# A nanobody against a cyanobacterial PIN domain protein

The starting design is a nanobody (VHH) that sits over a short loop and neighbouring helices of a PIN domain-containing protein from Cyanophyceae. All structures and binding effects described here are computed, not measured in a laboratory.

Target: MITDKVVIDSSVAIKWFIAQDYSLEANKILDAYQSQEITLIAPDLIYAEIGNIVWKIQRFQGLTNQDAEMIIDLFQQIQLKIFPADELLKDAYQFAVNYQRTVYDSLYLALSIRENCKFITADAKLYNAIYPKIQNIQLIKDWI

Starting nanobody: EVQLVESGGGLVQAGGSLRLSCVASGIILADSTNAWYRQPPGNERDWVATILGSYKEYADSVKGRFTVSRDNAKNTLYLQMNSLEPEDTATYYCWDHWYKIWGQGTLVTVSS

Computed backbone of the complex, before any changes:
């Protein structure tokens, strides 16, 4: 059986390691992936984004080096299906121009459209800028 | 057997303080991310505070009034709640984020 594909971004993935608002919903998505109910996909950019989030927390908010390394190691063990950014670049650039969003954010949008699946995000500013013009995007708080 | 057991809840007047404790057995809290959640009557569980090593994060509604801490020797998570308001009335739950384990909860009632 082909499982449903879901694009996730770093705003969702960080919640697997640091409890925050909507971490319980983010955990449900991870559980669905681990039970093979869905396939999680993302652009390769997600690794750099997680790294930068963890680095900022370590630098400015008191995360120890040991805990930062543990989060990075655990994220790498979650073997998401990864798509190279260069394969997405032309579509992402056009979305960035059309919707006045960064190319970084637009990589996730481009992937979700290419793969005909939902893009789940915890970034309400991104969601509000795009929905309902692009209906593939969904807020994590609305995941069931 | 793995357990998280909360204690320290009760009835307190607005403006008062309360300290919650969560004692863990079967896991080591220091190896994980720990958090406090609360469930107001008739509502869903809301995130309150997180501790991971020396890193601490708070929901906006409790920032400056609540302090999360951990005593690794006692394998115990704490929540110090100051300047309590009636809106803080809820069942408070201890959560271990890595092992995905809840405690049974402790009720805090703040009277006006």
């Amino acid at each position: 059986m082909i499982t449903d594909k879901v694009v996730i971004d770093s705003s969702v993935a960080i919640k697997w390691f640091i409890a925050q608002d909507y971490s319980l919903e983010a955990n449900k998505i991870l559980d669905a992936y681990q039970s093979q109910e869905i396939t999680l996909i993302a652009p390769d950019l997600i690794y750099a984004e997680i790294g930068n989030i963890v680095w900022k927390i370590q630098r400015f908010q008191g995360l120890t080096n040991q805990d930062a390394e543990m989060i990075i190691d655990l994220f790498q063990q979650i073997q998401l299906k990864i798509f190279p950014a260069d394969e997405l670049l032309k579509d992402a650039y056009q979305f960035a121009v059309n919707y006045q969003r960064t190319v970084y954010d637009s990589l996730y949008l481009a992937l979700s459209i290419r793969e005909n699946c939902k893009f789940i995000t915890a970034d309400a500013k991104l969601y509000n800028a795009i929905y309902p013009k692009i209906q593939n995007i969904q807020l994590i708080k609305d995941w069931i | 057997e793995v357990q998280l057991v909360e204690s320290g809840g009760g009835l307190v007047q607005a403006g008062g303080s309360l300290r919650l404790s969560c004692v863990a057995s079967g896991i080591i809290l220091a190896d994980s991310t720990n958090a406090w959640y609360r469930q107001p009557p008739g509502n869903e569980r809301d995130w309150v505070a997180t501790i991971l090593g020396s890193y601490k994060e708070y929901a906006d509604s409790v920032k400056g009034r609540f302090t999360v801490s951990r005593d690794n020797a006692k394998n115990t998570l704490y929540l110090q709640m100051n300047s309590l308001e009636p809106e803080d009335t809820a069942t408070y739950y201890c959560w271990d984020h890595w092992y995905k384990i809840w405690g049974q909860g402790t009720l805090v009632t703040v009277s006006s």

Numbering is sequential along each chain, not by an antibody scheme. The binder's Thr33, Trp47, Thr50 and His97 hydrogen-bond to the target's backbone between Lys15 and Ala19. CDR2 reaches toward the target's Gly62 and Leu63, while the framework's Tyr37 and Trp102 cover target Leu24.

Each variant is compared with the reference, the best design so far. Mutated residues are always the binder's, and the residues they contact are the target's.

## CDR2 and nearby CDR1 positions

Problem: Ser54 hydrogen-bonds to the backbone of Gly62, and Tyr55 rests against Ile57, Gln61 and Leu63. Is the binder improved by Ser54→Asn with Tyr55→Arg?

Solution: It appears not; predicted binding worsens sharply, and the variant cannot be placed reliably. A charged arginine may be a poor substitute for a ring on this largely nonpolar patch.

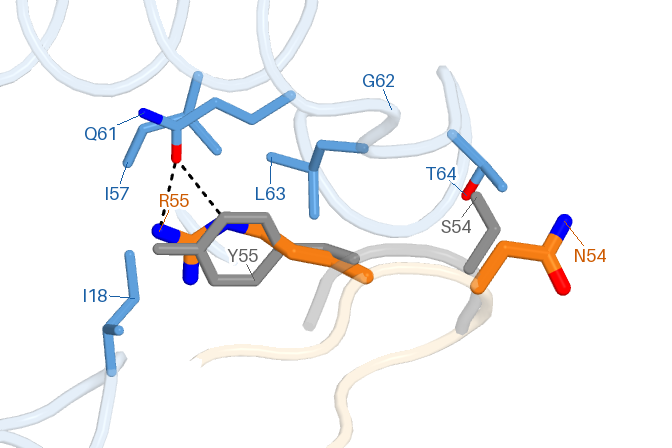
Ser54→Asn and Tyr55→Arg near target Ile57, Gln61, Gly62 and Leu63, with old side chains gray, new ones orange and target residues blue. Dashes in these pictures mark polar contacts in a single prediction; a bond that most other predictions lack is treated as absent in the text.

Problem: At the same contacts, do Ser54→Gly and Tyr55→Pro leave the predicted affinity intact?

Solution: No, it drops steeply, and no dependable complex emerges. Besides removing the hydroxyl and the aromatic ring, a flexible glycine beside a rigid proline could reshape the turn.

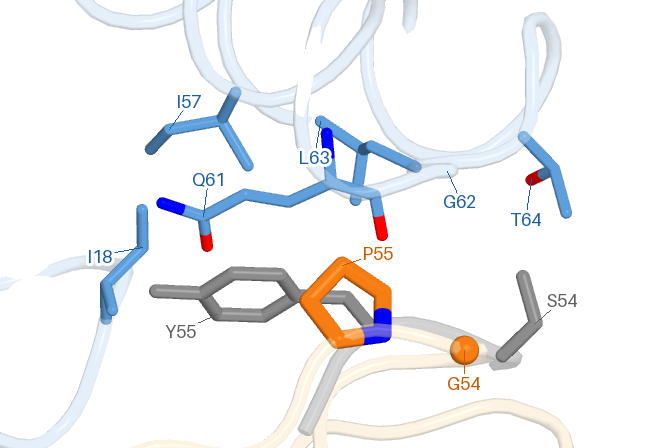
Ser54→Gly and Tyr55→Pro near target Ile57, Gln61, Gly62 and Leu63.

Problem: Thr50 hydrogen-bonds to the backbone of Ala19, and Gly53 grazes Asp67. Thr50→Tyr with Gly53→His: keep or toss?

Solution: Toss; computed binding is far worse, with the nanobody's position uncertain. Both mutations put rings where there may be room only for small residues.

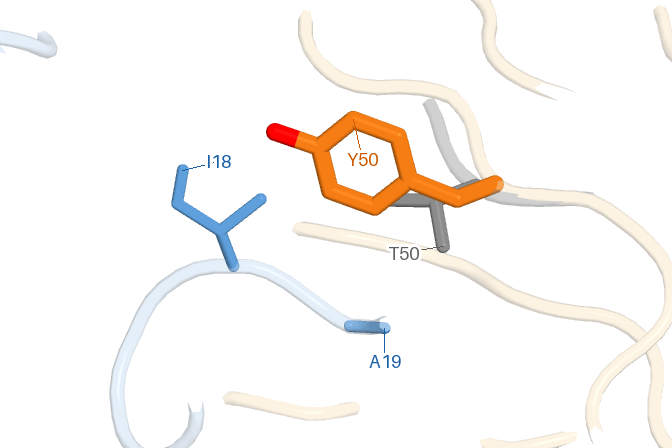
Thr50→Tyr beside target Ile18 and Ala19.

Problem: Ala35 lightly brushes Ala19, and Leu52 lies against Leu63 and Asp67. Could you say whether Ala35→Leu with Leu52→Tyr is favourable?

Solution: No, it is predicted to be very unfavourable. No credible binding mode remains, perhaps because the added bulk holds the surfaces apart.

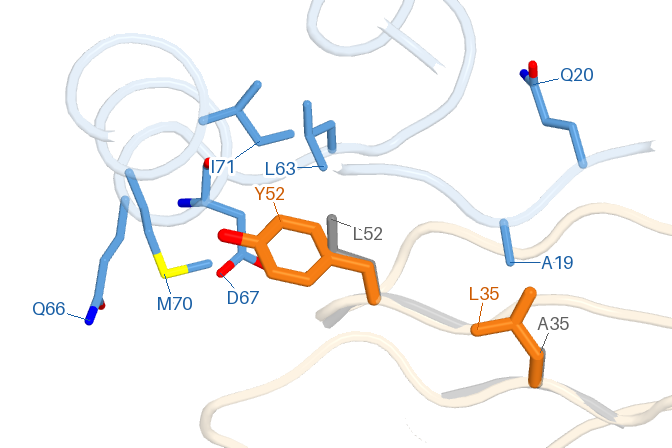
Ala35→Leu and Leu52→Tyr laid onto the earlier design's pose, with target Ala19, Leu63 and Asp67.

Problem: Leu52 and Gly53 both border Asp67, with the leucine also meeting Leu63. Would Leu52→Phe and Gly53→Val likely compromise the binder's hold?

Solution: Yes, severely, according to the prediction, which leaves the placement unresolved. Phenylalanine keeps the hydrophobic character, so its shape, or valine's restriction of the turn, may be the difficulty.

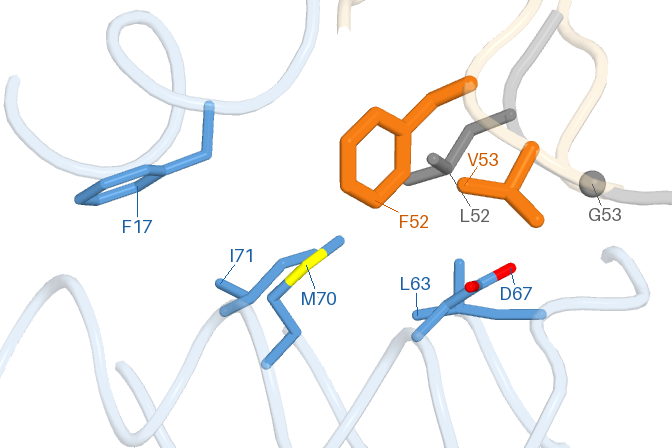
Leu52→Phe and Gly53→Val near target Leu63, Asp67, Met70 and Ile71.

Problem: Thr33 hydrogen-bonds to the backbone of Phe17, while Ala35 just reaches Ala19. Is the binder improved by Thr33→Glu with Ala35→Phe?

Solution: It appears not; modelled binding is much weaker and no trustworthy arrangement is found. Glutamate could bring a negative charge against backbone oxygens, and phenylalanine could crowd the target's loop.

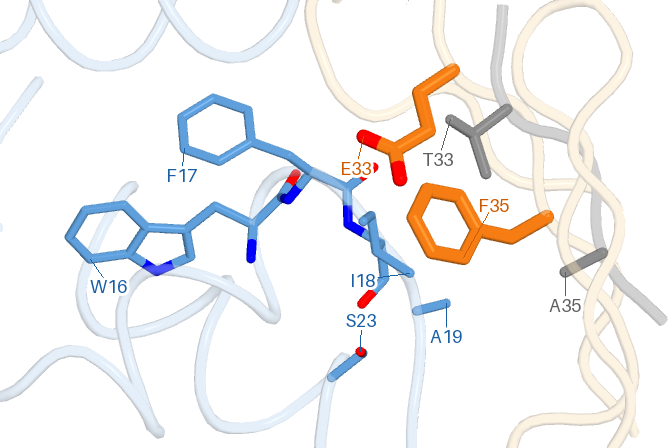
Thr33→Glu and Ala35→Phe beside target Phe17, Ile18 and Ala19.

Problem: The binder's Asp31 has no stable partner, whereas Thr50 bonds to the Ala19 backbone. Does affinity survive Asp31→Leu with Thr50→Trp?

Solution: No, predicted affinity falls heavily, and the fit becomes unreliable. Tryptophan may be too large for this close approach, although the aspartate's loss could also matter.

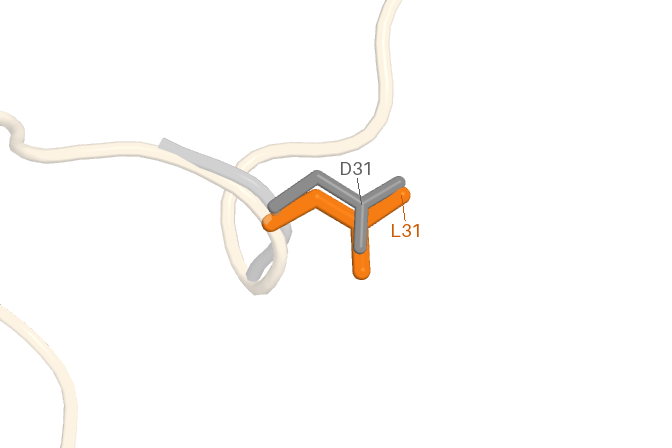
Asp31→Leu laid onto the earlier design's pose, with no target residue close enough to draw.

Problem: Leu52 and Tyr55 both touch Leu63, and between them cover Ile57, Gln61 and Asp67. Leu52→Arg with Tyr55→Thr: keep or toss?

Solution: Toss; expected binding is far poorer, with no settled orientation. Arginine might in principle pair with Asp67, but the mutations together probably sacrifice too much nonpolar packing.

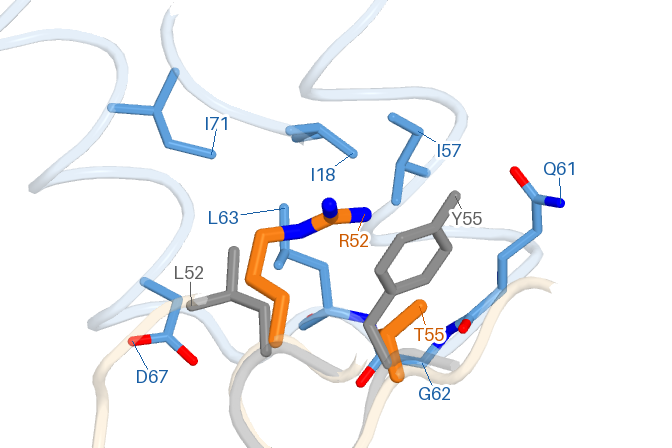
Leu52→Arg and Tyr55→Thr laid onto the earlier design's pose, near target Ile57, Gln61, Leu63 and Asp67.

## Contacts across the three CDRs

Problem: Ser54 bonds to the Gly62 backbone, and Lys100 forms a salt bridge with the target's Asp31. Is Ser54→Leu with Lys100→Arg a favourable change?

Solution: Yes, it is predicted to be favourable, and this variant becomes the reference. Leu54 packs against Gly62 and hydrogen-bonds to it backbone to backbone. Arg100 keeps the salt bridge and also leans on Asn27. Elsewhere, Trp98 gains a hydrogen bond to the Phe17 backbone, while Tyr55 loses Leu63. Added packing plausibly helps, though neither mutation can be credited alone.

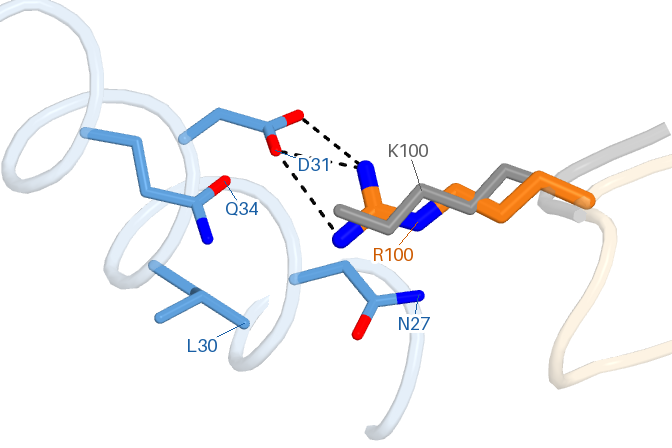
Lys100→Arg beside target Asn27, Leu30, Asp31 and Gln34.

Problem: The binder's Ala30 makes no lasting contact with the target. Would Ala30→Ser likely compromise the hold?

Solution: Unlikely; the computed hold tightens, and Ser30 joins the reference. The serine only skims Asp67, which hardly explains the gain. A polar side chain may simply suit this part of CDR1.

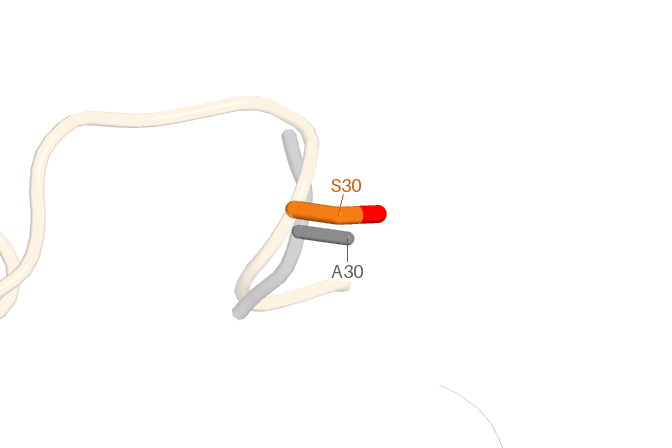
Ala30→Ser, with no target residue near enough to be drawn.

Problem: His97 hydrogen-bonds to the backbone of Lys15 and Trp16 and nestles against Trp16 through Ala19. Arg100 meets Asn27 and the target's Asp31. Is the binder improved by His97→Leu with Arg100→Leu?

Solution: It appears not; predicted binding deteriorates greatly, leaving no convincing complex. Leucine side chains can supply neither hydrogen bonds nor a salt bridge, a likely reason.

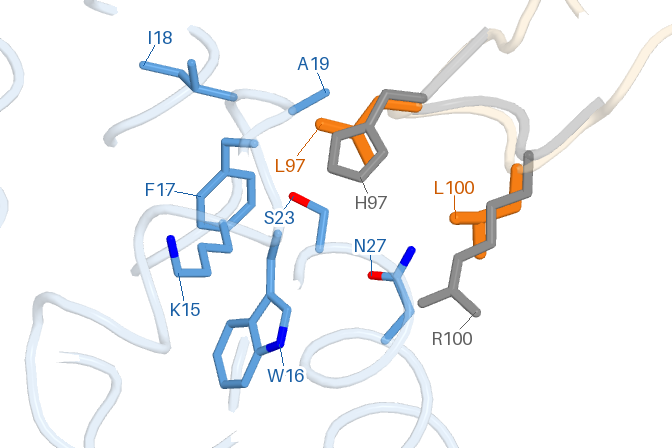
His97→Leu and Arg100→Leu near target Lys15 through Ala19 and Asn27.

Problem: Thr50 both bonds to and packs against Ala19, and Gly53 brushes Gly62 and Asp67. Do Thr50→Lys and Gly53→Ala leave affinity intact?

Solution: No, computed affinity plunges, and where the binder sits is unclear. Lysine may be too long for this site, or even a methyl group at 53 may strain the turn.

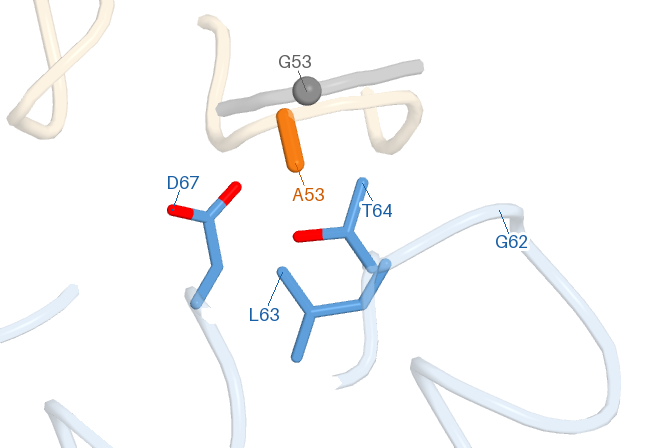
Gly53→Ala laid onto the earlier design's pose, near target Gly62, Leu63, Thr64 and Asp67.

## CDR1 and the flanks of CDR2

Problem: Ile28 has no regular partner, while Thr33 bonds to the Phe17 backbone and rests on Ile18. Ile28→Thr with Thr33→Ser: keep or toss?

Solution: Keep; predicted binding improves, making this the new reference. Thr28 remains out of contact, and Ser33 only brushes Phe17, Ile18 and Ala19, without the earlier hydrogen bond. The contacts do not account for the improvement.

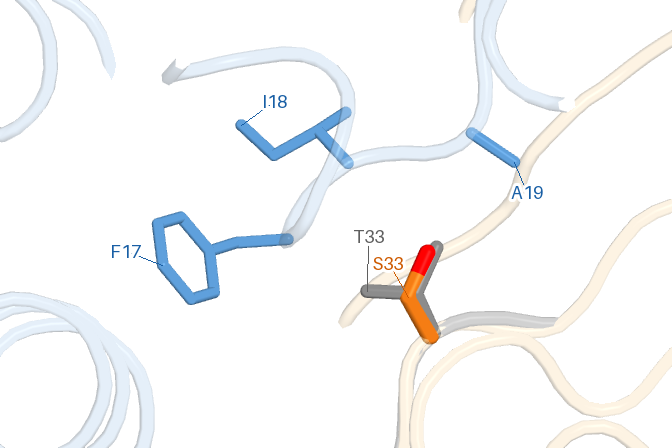
Thr33→Ser beside target Phe17, Ile18 and Ala19.

Problem: Leu29 makes no consistent contact, and Leu54 packs on Gly62 and bonds to its backbone. Would you call Leu29→Ser with Leu54→Ser favourable?

Solution: No, the prediction is unfavourable. Ser29 stays clear of the target, and Ser54 touches Gly62 without the backbone bond. Ser33 gains a hydrogen bond to the Ala19 backbone, but Glu57 loses its packing on Gln20 and Trp98 its packing on Ile71. Either leucine may help hold the loops in position.

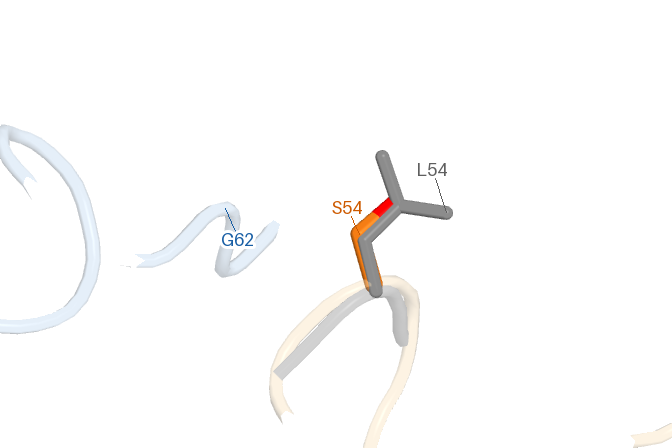
Leu54→Ser beside target Gly62.

Problem: The binder's Asp31 still lacks a steady partner, while Glu57 hydrogen-bonds to Gln20 and lies against it. Would Asp31→Ser with Glu57→Gln likely compromise the hold?

Solution: Yes, the modelled hold is far weaker. Ser31 finds no partner, and Gln57 keeps the hydrogen bond but loses the packing. That seems too little to explain so large a fall; removing the negative charges may matter indirectly.

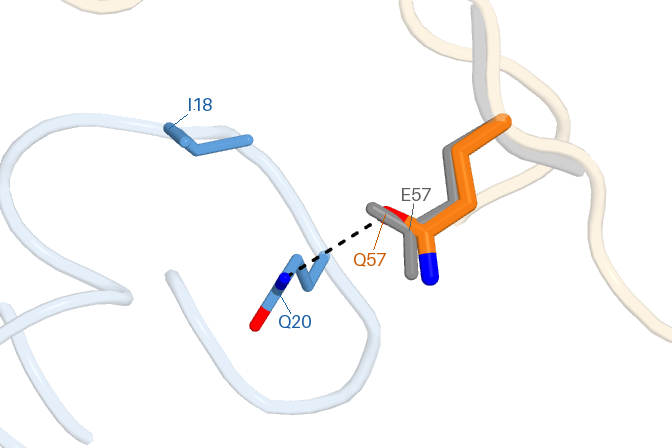
Glu57→Gln, from the variant with Asp31→Ser, near target Ile18 and Gln20.

Problem: With Leu29 off the target and Glu57 engaging Gln20, is the binder improved by Leu29→Ser with Glu57→Gln?

Solution: It appears not; predicted binding worsens. Neither new residue keeps a steady contact. Losing Gln20 is a plausible cause, but both mutations also appear in other weakened variants, and neither is tested alone.

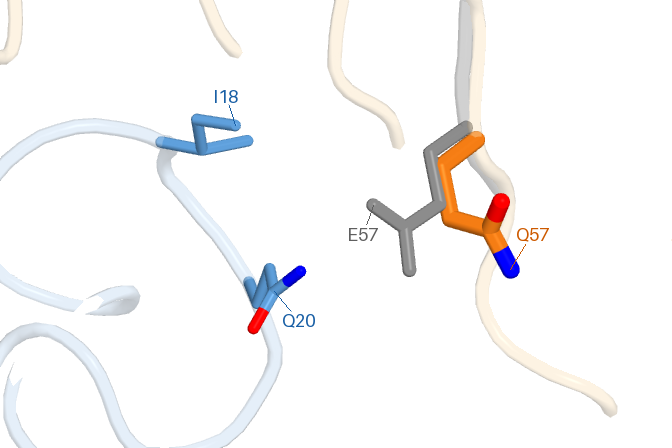
Glu57→Gln, from the variant with Leu29→Ser, near target Ile18 and Gln20.

Problem: Gly53 grazes Asp67, and Tyr55 now lies against Ile18, Ile57 and Gln61. Do Gly53→Arg and Tyr55→Val leave affinity intact?

Solution: No, expected affinity drops sharply, and the complex is no longer well defined. Valine probably cannot span the tyrosine's patch, and arginine may not fit the turn.

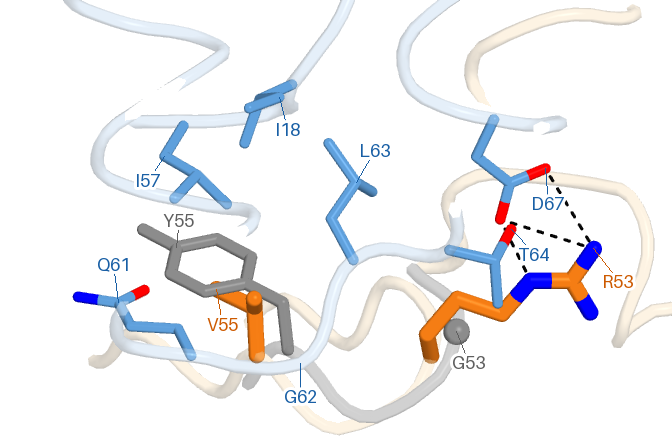
Gly53→Arg and Tyr55→Val near target Ile18, Ile57, Gln61 and Asp67.

## What the target asks of a binder

The best design carries Ile28→Thr, Ala30→Ser, Thr33→Ser, Ser54→Leu and Lys100→Arg. It is predicted to bind far better than the start, with a confidently modelled interface.

Final nanobody: EVQLVESGGGLVQAGGSLRLSCVASGITLSDSSNAWYRQPPGNERDWVATILGLYKEYADSVKGRFTVSRDNAKNTLYLQMNSLEPEDTATYYCWDHWYRIWGQGTLVTVSS

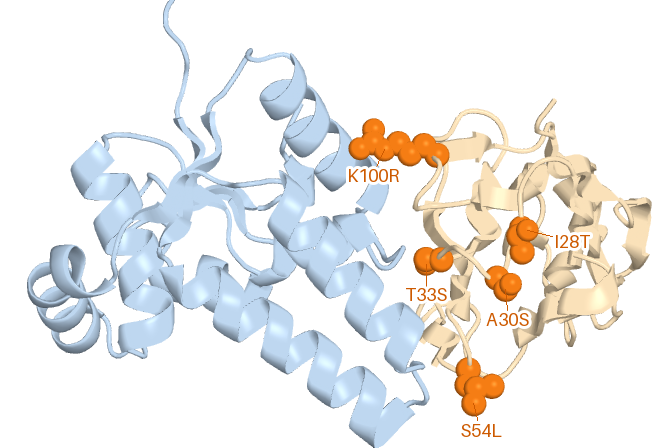
The final complex, with the target pale blue, the binder pale orange and side chains that differ from the start as orange spheres.

The predictions favour hydrogen bonds to the target's backbone from Lys15 to Ala19, supplied by the binder's His97, Trp98, Trp47 and compact Thr50. Around these they favour nonpolar packing: Tyr37 and Trp102 on Leu24, Trp98 on Met70, Ile71 and Leu74, Leu52 on Leu63, Leu54 on Gly62, and the Tyr55 ring on Ile18 and Ile57. The aromatic residues at 37, 47, 98 and 102 are never varied, so their role rests on contacts alone.

The favoured design also has a positive Arg100 facing the target's Asp31, Glu57 meeting Gln20, and small polar residues at binder positions 28, 30 and 33. The predictions argue against enlarging Ala35, Thr50, Leu52 or Gly53, giving up the Tyr55 ring, or stripping the polar groups from His97 and Arg100. They also suggest caution with the binder's Leu29 and Asp31, despite their lack of steady contacts. These warnings all come from paired mutations, so they apply most firmly to the combinations tried.